User: The target is an EthD domain-containing protein from leotiomyceta, possibly just one domain of it, and the binder is an 85-residue minibinder.

Target: MSITLTFLYPNDADATHDLEYYKNFHMPLMQKHWAKYGLKRWTVSELLPNTDGSPVPYVFYGVIELESAEQLQAAFADAAGDEMANDVKNYTSVKPAVLVGKIVRDVQL

Starting binder: MDVAERYAAATPDERRAMLADIIRELIKLSPPEQREVYRKALDIVEGGGSSISEVIAELEKLDFDDDVLYFRTQLLVSVLKLMRQ

Co-folded model of the target and the binder:
């Protein structure tokens, strides 16, 4: 059963974020480390401003899809992946919310 | 005297401190050793009368400044949530 990890980056006051680094360097670094753990796809989305100009609660988010929970467990146990954690300071000053999901319906168009 | 009995008797703050210490020690272990610790920890929690959902909730409250500890904890929480399925 495929699973997702979603990383949501809060739009906290005084926080700094670098979307170009995140999408062009950090997520490819994730792919380098996690390709062997059933990585199926990943996306990066930037949230658009509210129409009234009020701040959105998150600035951007990444979604990572893995083939199975067992592969996430294996990826977690691989200390080489700590390089990804150590890279976070290069693109954000805040810690993301991390959400795990199960894909309960998957329609290929 | 065992870990499960100490955890079951601990206050919420003490439980969070015990879990933080476990995470700090866990990251020092090899991947096979980490998996073994996971399995044993789940057995202790369920055998000691605490629910795995309670342990997950306490892990989610850990607030590490260190990025490696933070992400290791978040990934552990994610794995535990999936294993309860």
């Amino acid at each position: 059963m495929s699973i997702t990890l979603t990383f949501l980056y809060p739009n906290d006051a005084d926080a700094t974020h670098d979307l170009e680094y995140y999408k062009n360097f950090h997520m490819p670094l994730m792919q380098k480390h996690w390709a062997k753990y059933g990585l199926k796809r990943w996306t990066v989305s930037e949230l658009l401003p509210n129409t009234d100009g009020s701040p959105v609660p998150y600035v951007f988010y990444g979604v990572i899809e893995l083939e199975s929970a067992e592969q996430l467990q294996a990826a977690f146990a691989d200390a080489a992946g700590d390089e990804m954690a150590n890279d976070v300071k290069n693109y954000t000053s805040v810690k993301p919310a991390v959400l795990v999901g199960k894909i309960v319906r998957d329609v290929q168009l | 005297m065992d870990v499960a009995e100490r955890y079951a008797a601990a206050t919420p703050d003490e439980r969070r401190a015990m879990l933080a210490d476990i995470i700090r020690e866990l990251i020092k272990l090899s991947p096979p050793e980490q998996r073994e610790v996971y399995r044993k920890a789940l057995d202790i929690v369920e055998g000691g009368g605490s629910s795995i959902s309670e342990v997950i909730a306490e892990l989610e409250k850990l607030d590490f400044d260190d990025d490696v500890l933070y992400f290791r904890t978040q990934l552990l929480v994610s794995v535990l949530k999936l294993m309860r399925q």

Where do they meet?

Advisor: The site spans target helices and strands, with hydrophobic residues such as Trp34, Phe76 and Val100 alongside charged Asp82 and Lys95. The starting binder covers it mainly with helix 5. All structures and outcomes here are computed, with no measurements behind them.

User: What happens to affinity with Asp67Asn + Leu82Val?

Advisor: Predicted affinity holds steady, so the starting design stays. Binder Asn67 trades a salt bridge to target Lys95 for a hydrogen bond and adds contact with target Ala85 and Val88. The shorter Val82 keeps target Ile3 and Ala69 but loses Val100 and Lys102. Gains and losses may cancel.

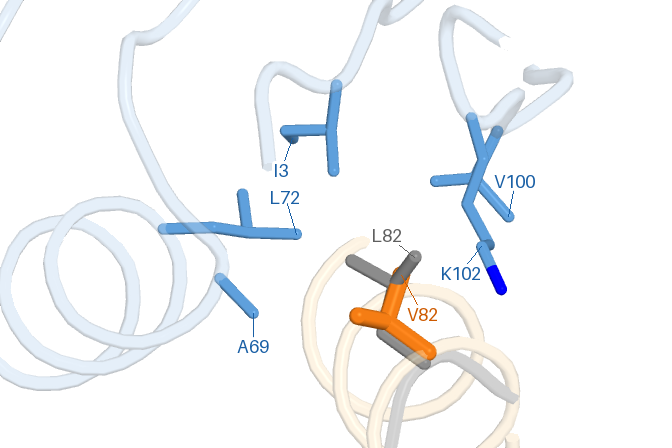
Leu82Val near target Ile3, Ala69 and Val100, with the old side chain gray, the new one orange and target residues blue. Dashes in these pictures mark polar contacts in a single prediction; the discussion ignores those that don't recur across predictions.

User: Does Ser78Ile strengthen the binder's hold?

Advisor: No, predicted binding gets much weaker. Isoleucine in helix 5 keeps target Val100 and reaches Leu5, but binder Leu75 and Val79 lose target Trp34 and Leu72, respectively. Its branched bulk may keep the helix from settling.

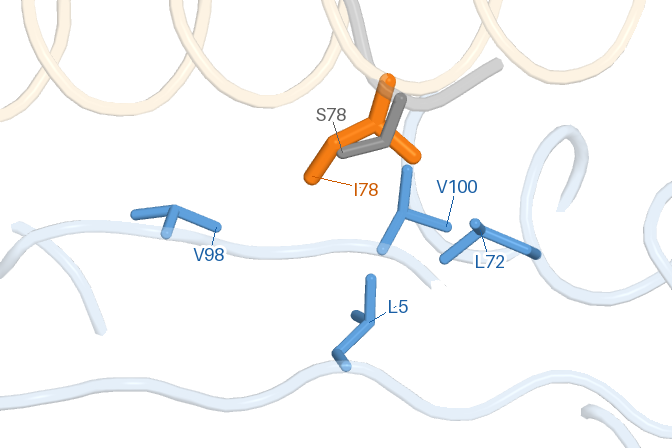
Ser78Ile beside target Leu5 and Val100.

User: Is Tyr38Leu tolerated without loss of affinity?

Advisor: Yes, predicted affinity even improves, making this the best design so far. Tyrosine in binder helix 3 rests against target Phe76, whereas leucine only grazes it. That reduced contact does not itself explain the gain.

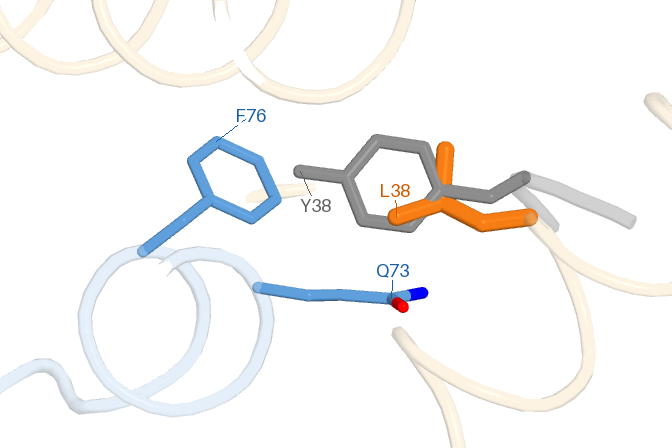
Tyr38Leu with target Gln73 and Phe76.

User: Is Tyr70Phe + Arg72Ala a downgrade?

Advisor: Yes, a large predicted downgrade, and the binder cannot be placed reliably. In helix 5, Tyr70 hydrogen-bonds to the backbone of target Pro96, while Arg72 bonds to the backbone of target Phe76 and pairs with Asp82. Removing these polar anchors probably matters, though their effects cannot be separated.

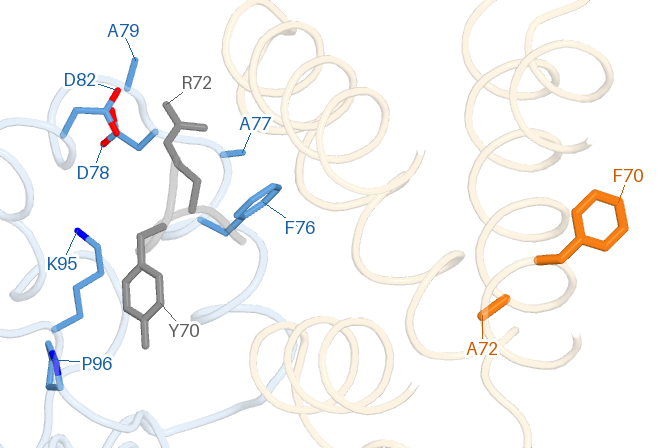
Tyr70Phe + Arg72Ala laid onto the earlier pose, near target Phe76, Asp82 and Pro96.

User: What would you anticipate from Leu82Val + Met83Glu?

Advisor: Essentially no change in predicted binding, so neither is kept. Binder Val82 again gives up target Val100 and Lys102. Next to it, Glu83 just brushes target Gln73, where methionine has no steady contact.

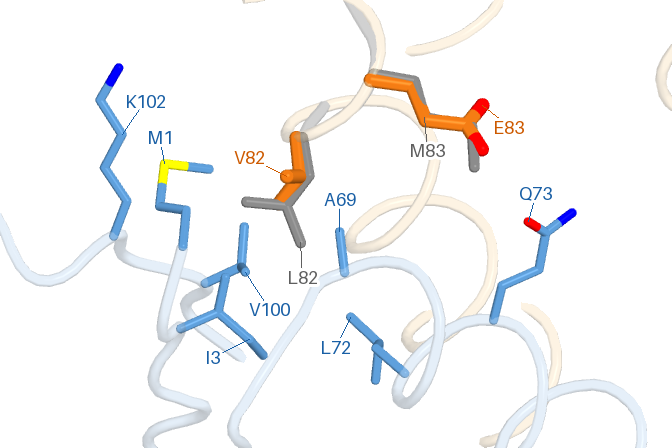
Leu82Val + Met83Glu near target Ala69, Gln73 and Val100.

User: Would Phe64Leu + Gln74Ala tighten or loosen the grip?

Advisor: The prediction is a looser grip. Binder loop position 64 still skims target Lys95, and position 74 in helix 5 still meets target Val98, so the contacts leave the decline unexplained.

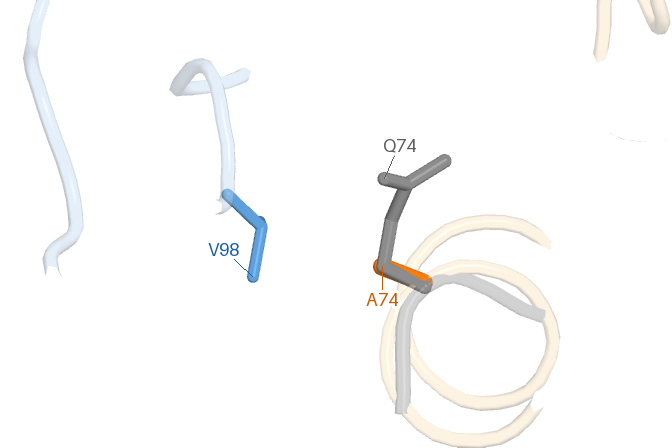
Gln74Ala beside target Val98.

User: How does affinity respond to Leu19His + Ile22Glu?

Advisor: Predicted affinity rises sharply, and both edits join Tyr38Leu in the best design so far. Neither original helix 2 residue steadily touches the target. Now His19 hydrogen-bonds to the backbone of target Gln73 and lies against Phe76, while Glu22 meets target Phe76 and Ala77.

Binder helix 1 also engages, with Val3 on target Ala77 and Asp78 and Ala4 on target Lys36, as binder Pro31 and Gln34 leave Ala77. The pair appears to reseat the binder, and neither edit can take sole credit.

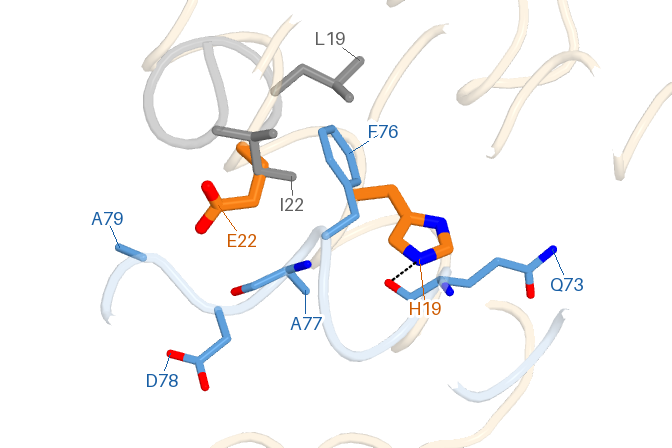
Leu19His + Ile22Glu near target Gln73, Phe76 and Ala77, with the old binder laid onto the new pose.

User: Does Met83Arg strengthen binding?

Advisor: No, modelled binding weakens. Methionine only grazes target Gln73, while arginine forms a salt bridge with target Glu70. However, binder Val3 and Ala4 shift to other partners, which may cost more than the bridge provides.

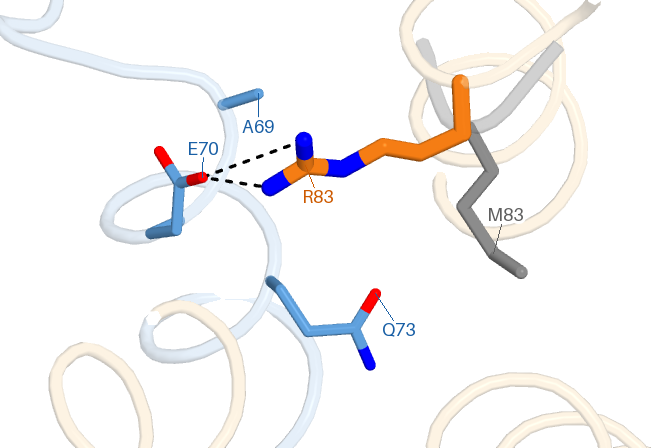
Met83Arg with target Glu70 and Gln73.

User: Is Gln74Ala tolerated by itself?

Advisor: No, predicted affinity drops. Alanine still touches target Val98, but helix 1 changes partners again. The longer glutamine may help set the binder's position.

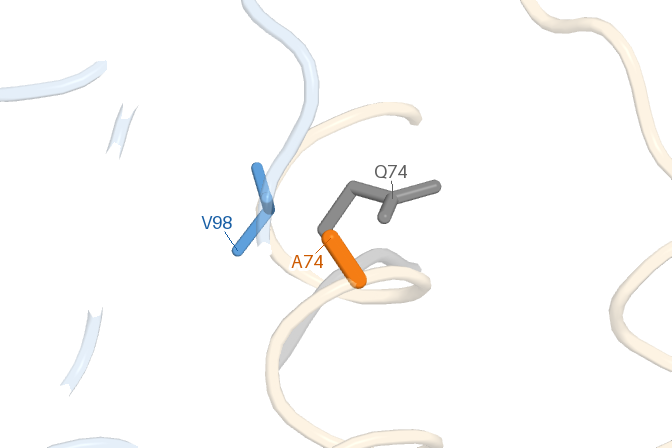
Gln74Ala next to target Val98.

User: Should Ala17Glu count as a downgrade?

Advisor: No, it is predicted to be a lateral move and is not carried forward. Neither side chain at this helix 2 position makes lasting contact with the target.

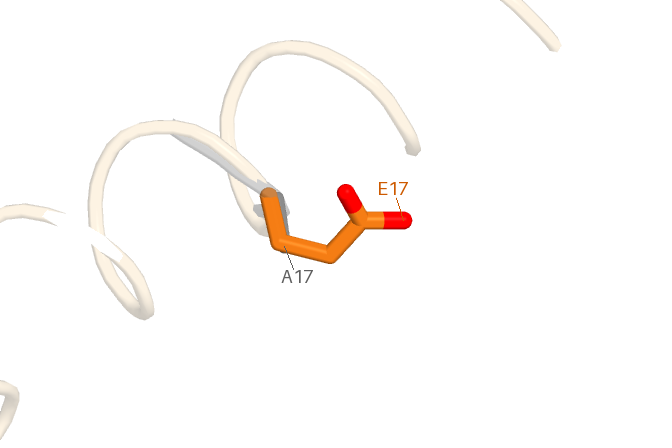
Ala17Glu, with no target residue close enough to draw.

User: What would you expect from Ala10Gly + Met83Arg?

Advisor: A decline in computed binding. Binder loop position 10 has no steady target contact either way. Arg83 again pairs with target Glu70, while binder Ala4 loses its backbone hydrogen bond to target Tyr37. The result resembles Met83Arg alone.

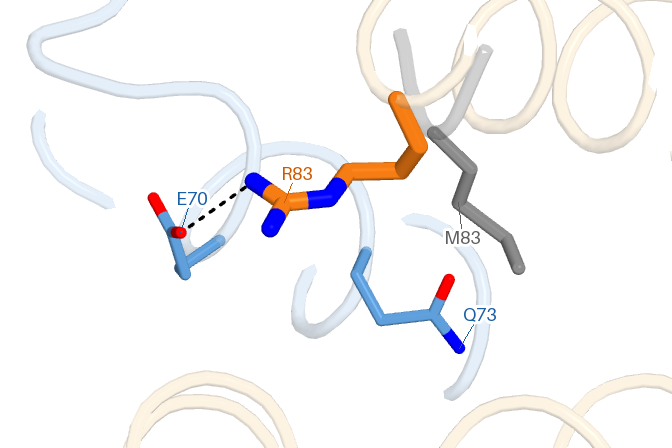
Met83Arg near target Glu70 and Gln73.

User: Would Glu22Phe tighten or loosen the hold?

Advisor: Loosen it greatly, by prediction. Binder position 22 leaves target Phe76 and Ala77, helix 1 loses contacts, and binder Pro31 and Gln34 return to Ala77. Since His19 is still present, a hydrophobic residue at 22 seems to favor the earlier arrangement.

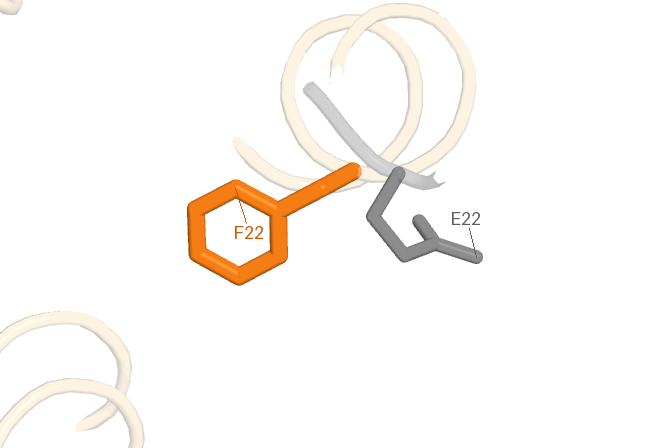
Glu22Phe, with the old binder laid onto the new pose and no target residue near enough to draw.

User: What does Phe64Leu alone do to affinity?

Advisor: Predicted affinity falls steeply. Both residues hardly reach target Lys95, yet binder Val3 and Ala4 move to different partners. The ring may support the binder's own shape, as direct contact does not explain the loss.

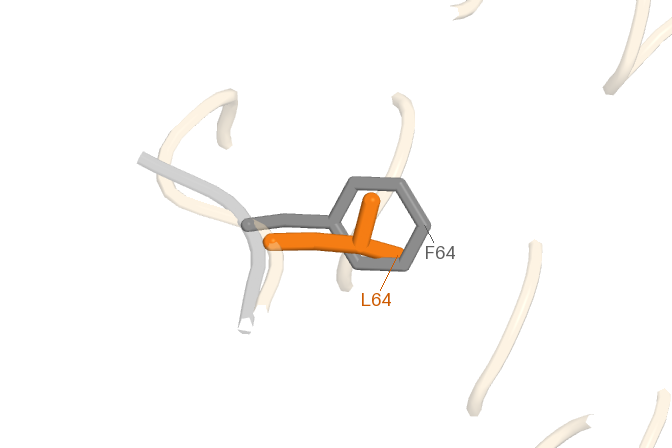
Phe64Leu, with no target residue within drawing range.

User: Does Arg15Leu strengthen the hold?

Advisor: No, it is predicted to weaken it. This helix 2 position swaps a salt bridge with target Glu70 for a backbone hydrogen bond to target Gln73, and binder His19 loses its own bond to Gln73. The charge pair may help align the helix.

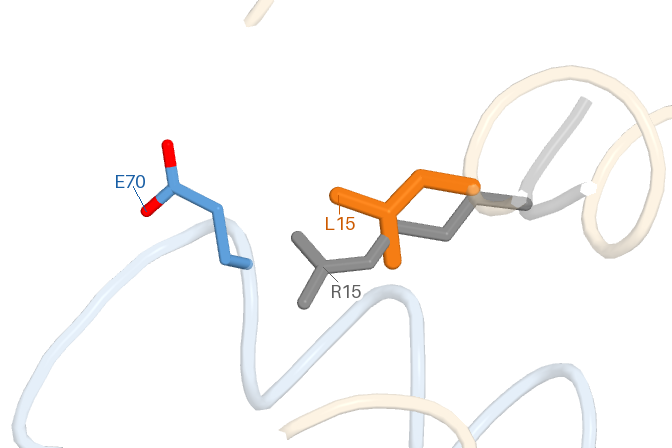
Arg15Leu beside target Glu70.

User: Can the binder take Leu75Arg without losing affinity?

Advisor: No, computed affinity drops. Arginine in helix 5 keeps target Phe76 and gains a salt bridge to Asp82 but loses Trp34, while binder His19 leaves target Gln73 and Phe76. Leucine probably suits this aromatic patch better than a charge does.

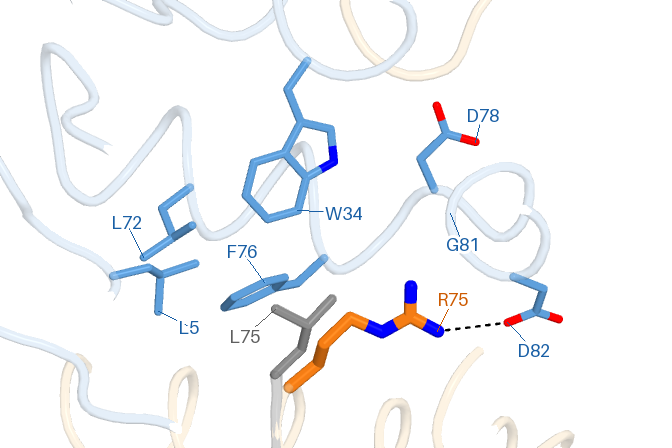
Leu75Arg among target Trp34, Phe76 and Asp82.

User: Would Glu22Lys + Leu82Phe be a downgrade?

Advisor: Yes, a large one in the predictions. Binder Lys22 keeps target Phe76 and Ala77, and Phe82 adds target Ile3 and Lys102 to Ala69 and Val100, but helix 1 shifts. The ring may be too bulky, though neither edit is isolated.

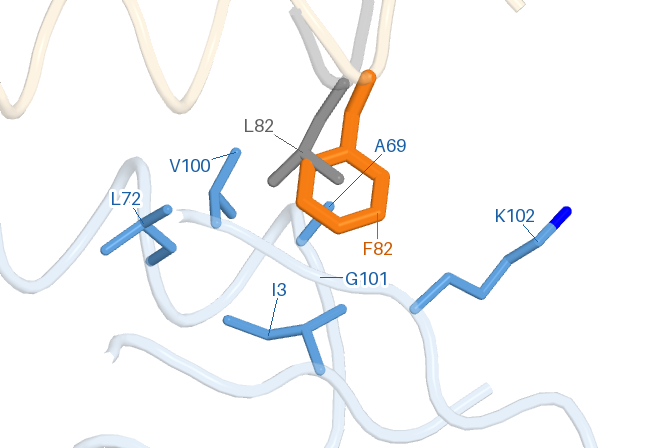
Leu82Phe among target Ile3, Ala69, Val100 and Lys102.

User: What outcome would you anticipate for Leu76Val?

Advisor: A predicted decline. This helix 5 position still touches target Phe76, but binder Arg15, Asp67 and Val68 lose target Glu70, Val88 and Ala85, respectively. Valine is shorter and less suited to helices, which may unsettle the fit.

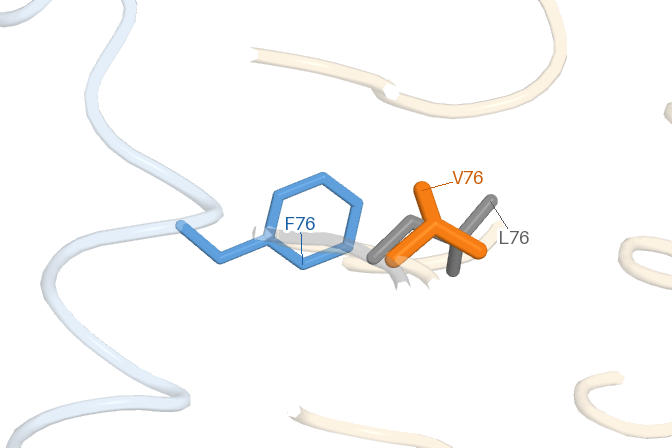
Leu76Val beside target Phe76.

User: Would Glu22Lys + Gln74Ala tighten or loosen the grip?

Advisor: Likely neither, according to the prediction, so the pair is not kept. Binder Lys22 hydrogen-bonds to the backbones of target Phe76 and Asp78, and Ala74 retains target Val98. The new bonds may offset the cost of Gln74Ala alone.

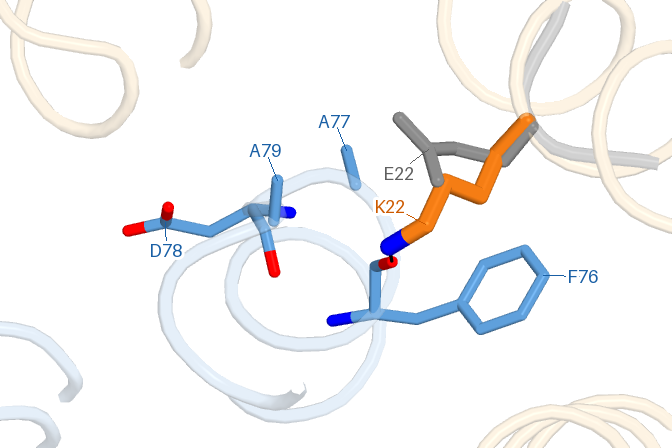
Glu22Lys near target Phe76 and Asp78.

User: What happens to affinity with Glu22Lys + Phe64Leu?

Advisor: Predicted affinity holds steady, and the best design so far stays. Binder Lys22 keeps target Phe76 and Ala77, and Leu64 still skims target Lys95. Lysine appears to compensate for Phe64Leu, perhaps by keeping helix 1 in place.

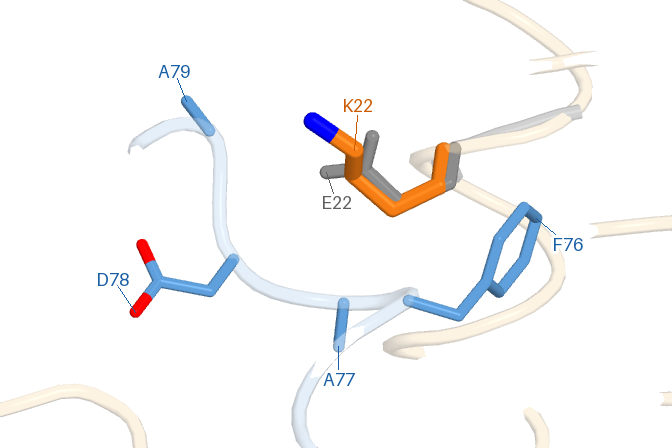
Glu22Lys beside target Phe76 and Ala77.

User: Which design is best overall?

Advisor: The one carrying Leu19His + Ile22Glu + Tyr38Leu. It is predicted to bind far better than the start, with a confidently modelled interface.

Final binder: MDVAERYAAATPDERRAMHADEIRELIKLSPPEQREVLRKALDIVEGGGSSISEVIAELEKLDFDDDVLYFRTQLLVSVLKLMRQ

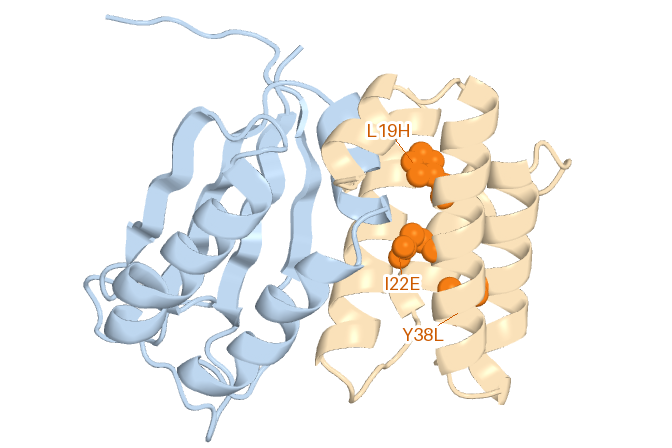
The final complex, with the target pale blue, the binder pale orange and side chains that differ from the start as orange spheres.

User: What does this target want from a binder?

Advisor: The predictions favor a hydrophobic face on binder helix 5: Phe71 and Leu75 against target Trp34, Leu75 and Leu76 against target Phe76, and a medium aliphatic residue at 82 beside target Val100. Polar anchors border it, with binder Asp67, Tyr70 and Arg72 engaging target Lys95, Pro96 and Asp82, respectively. The binder also fares best keeping small Ser78, along with Gln74, Phe64 and Leu38.

They also favor a second contact surface from binder helices 1 and 2, with Arg15 at target Glu70, His19 at target Gln73, and a long, charged residue at 22 along target Phe76. Glutamate serves there, and lysine may too, though it appears only in combinations.

They argue against isoleucine at binder position 78, phenylalanine at 22 and possibly 82, valine at 76, and stripping the polar groups from 70 and 72 together. Arginine at 75 or 83 is also disfavored: each adds a salt bridge, yet disturbs contacts elsewhere and lowers predicted affinity.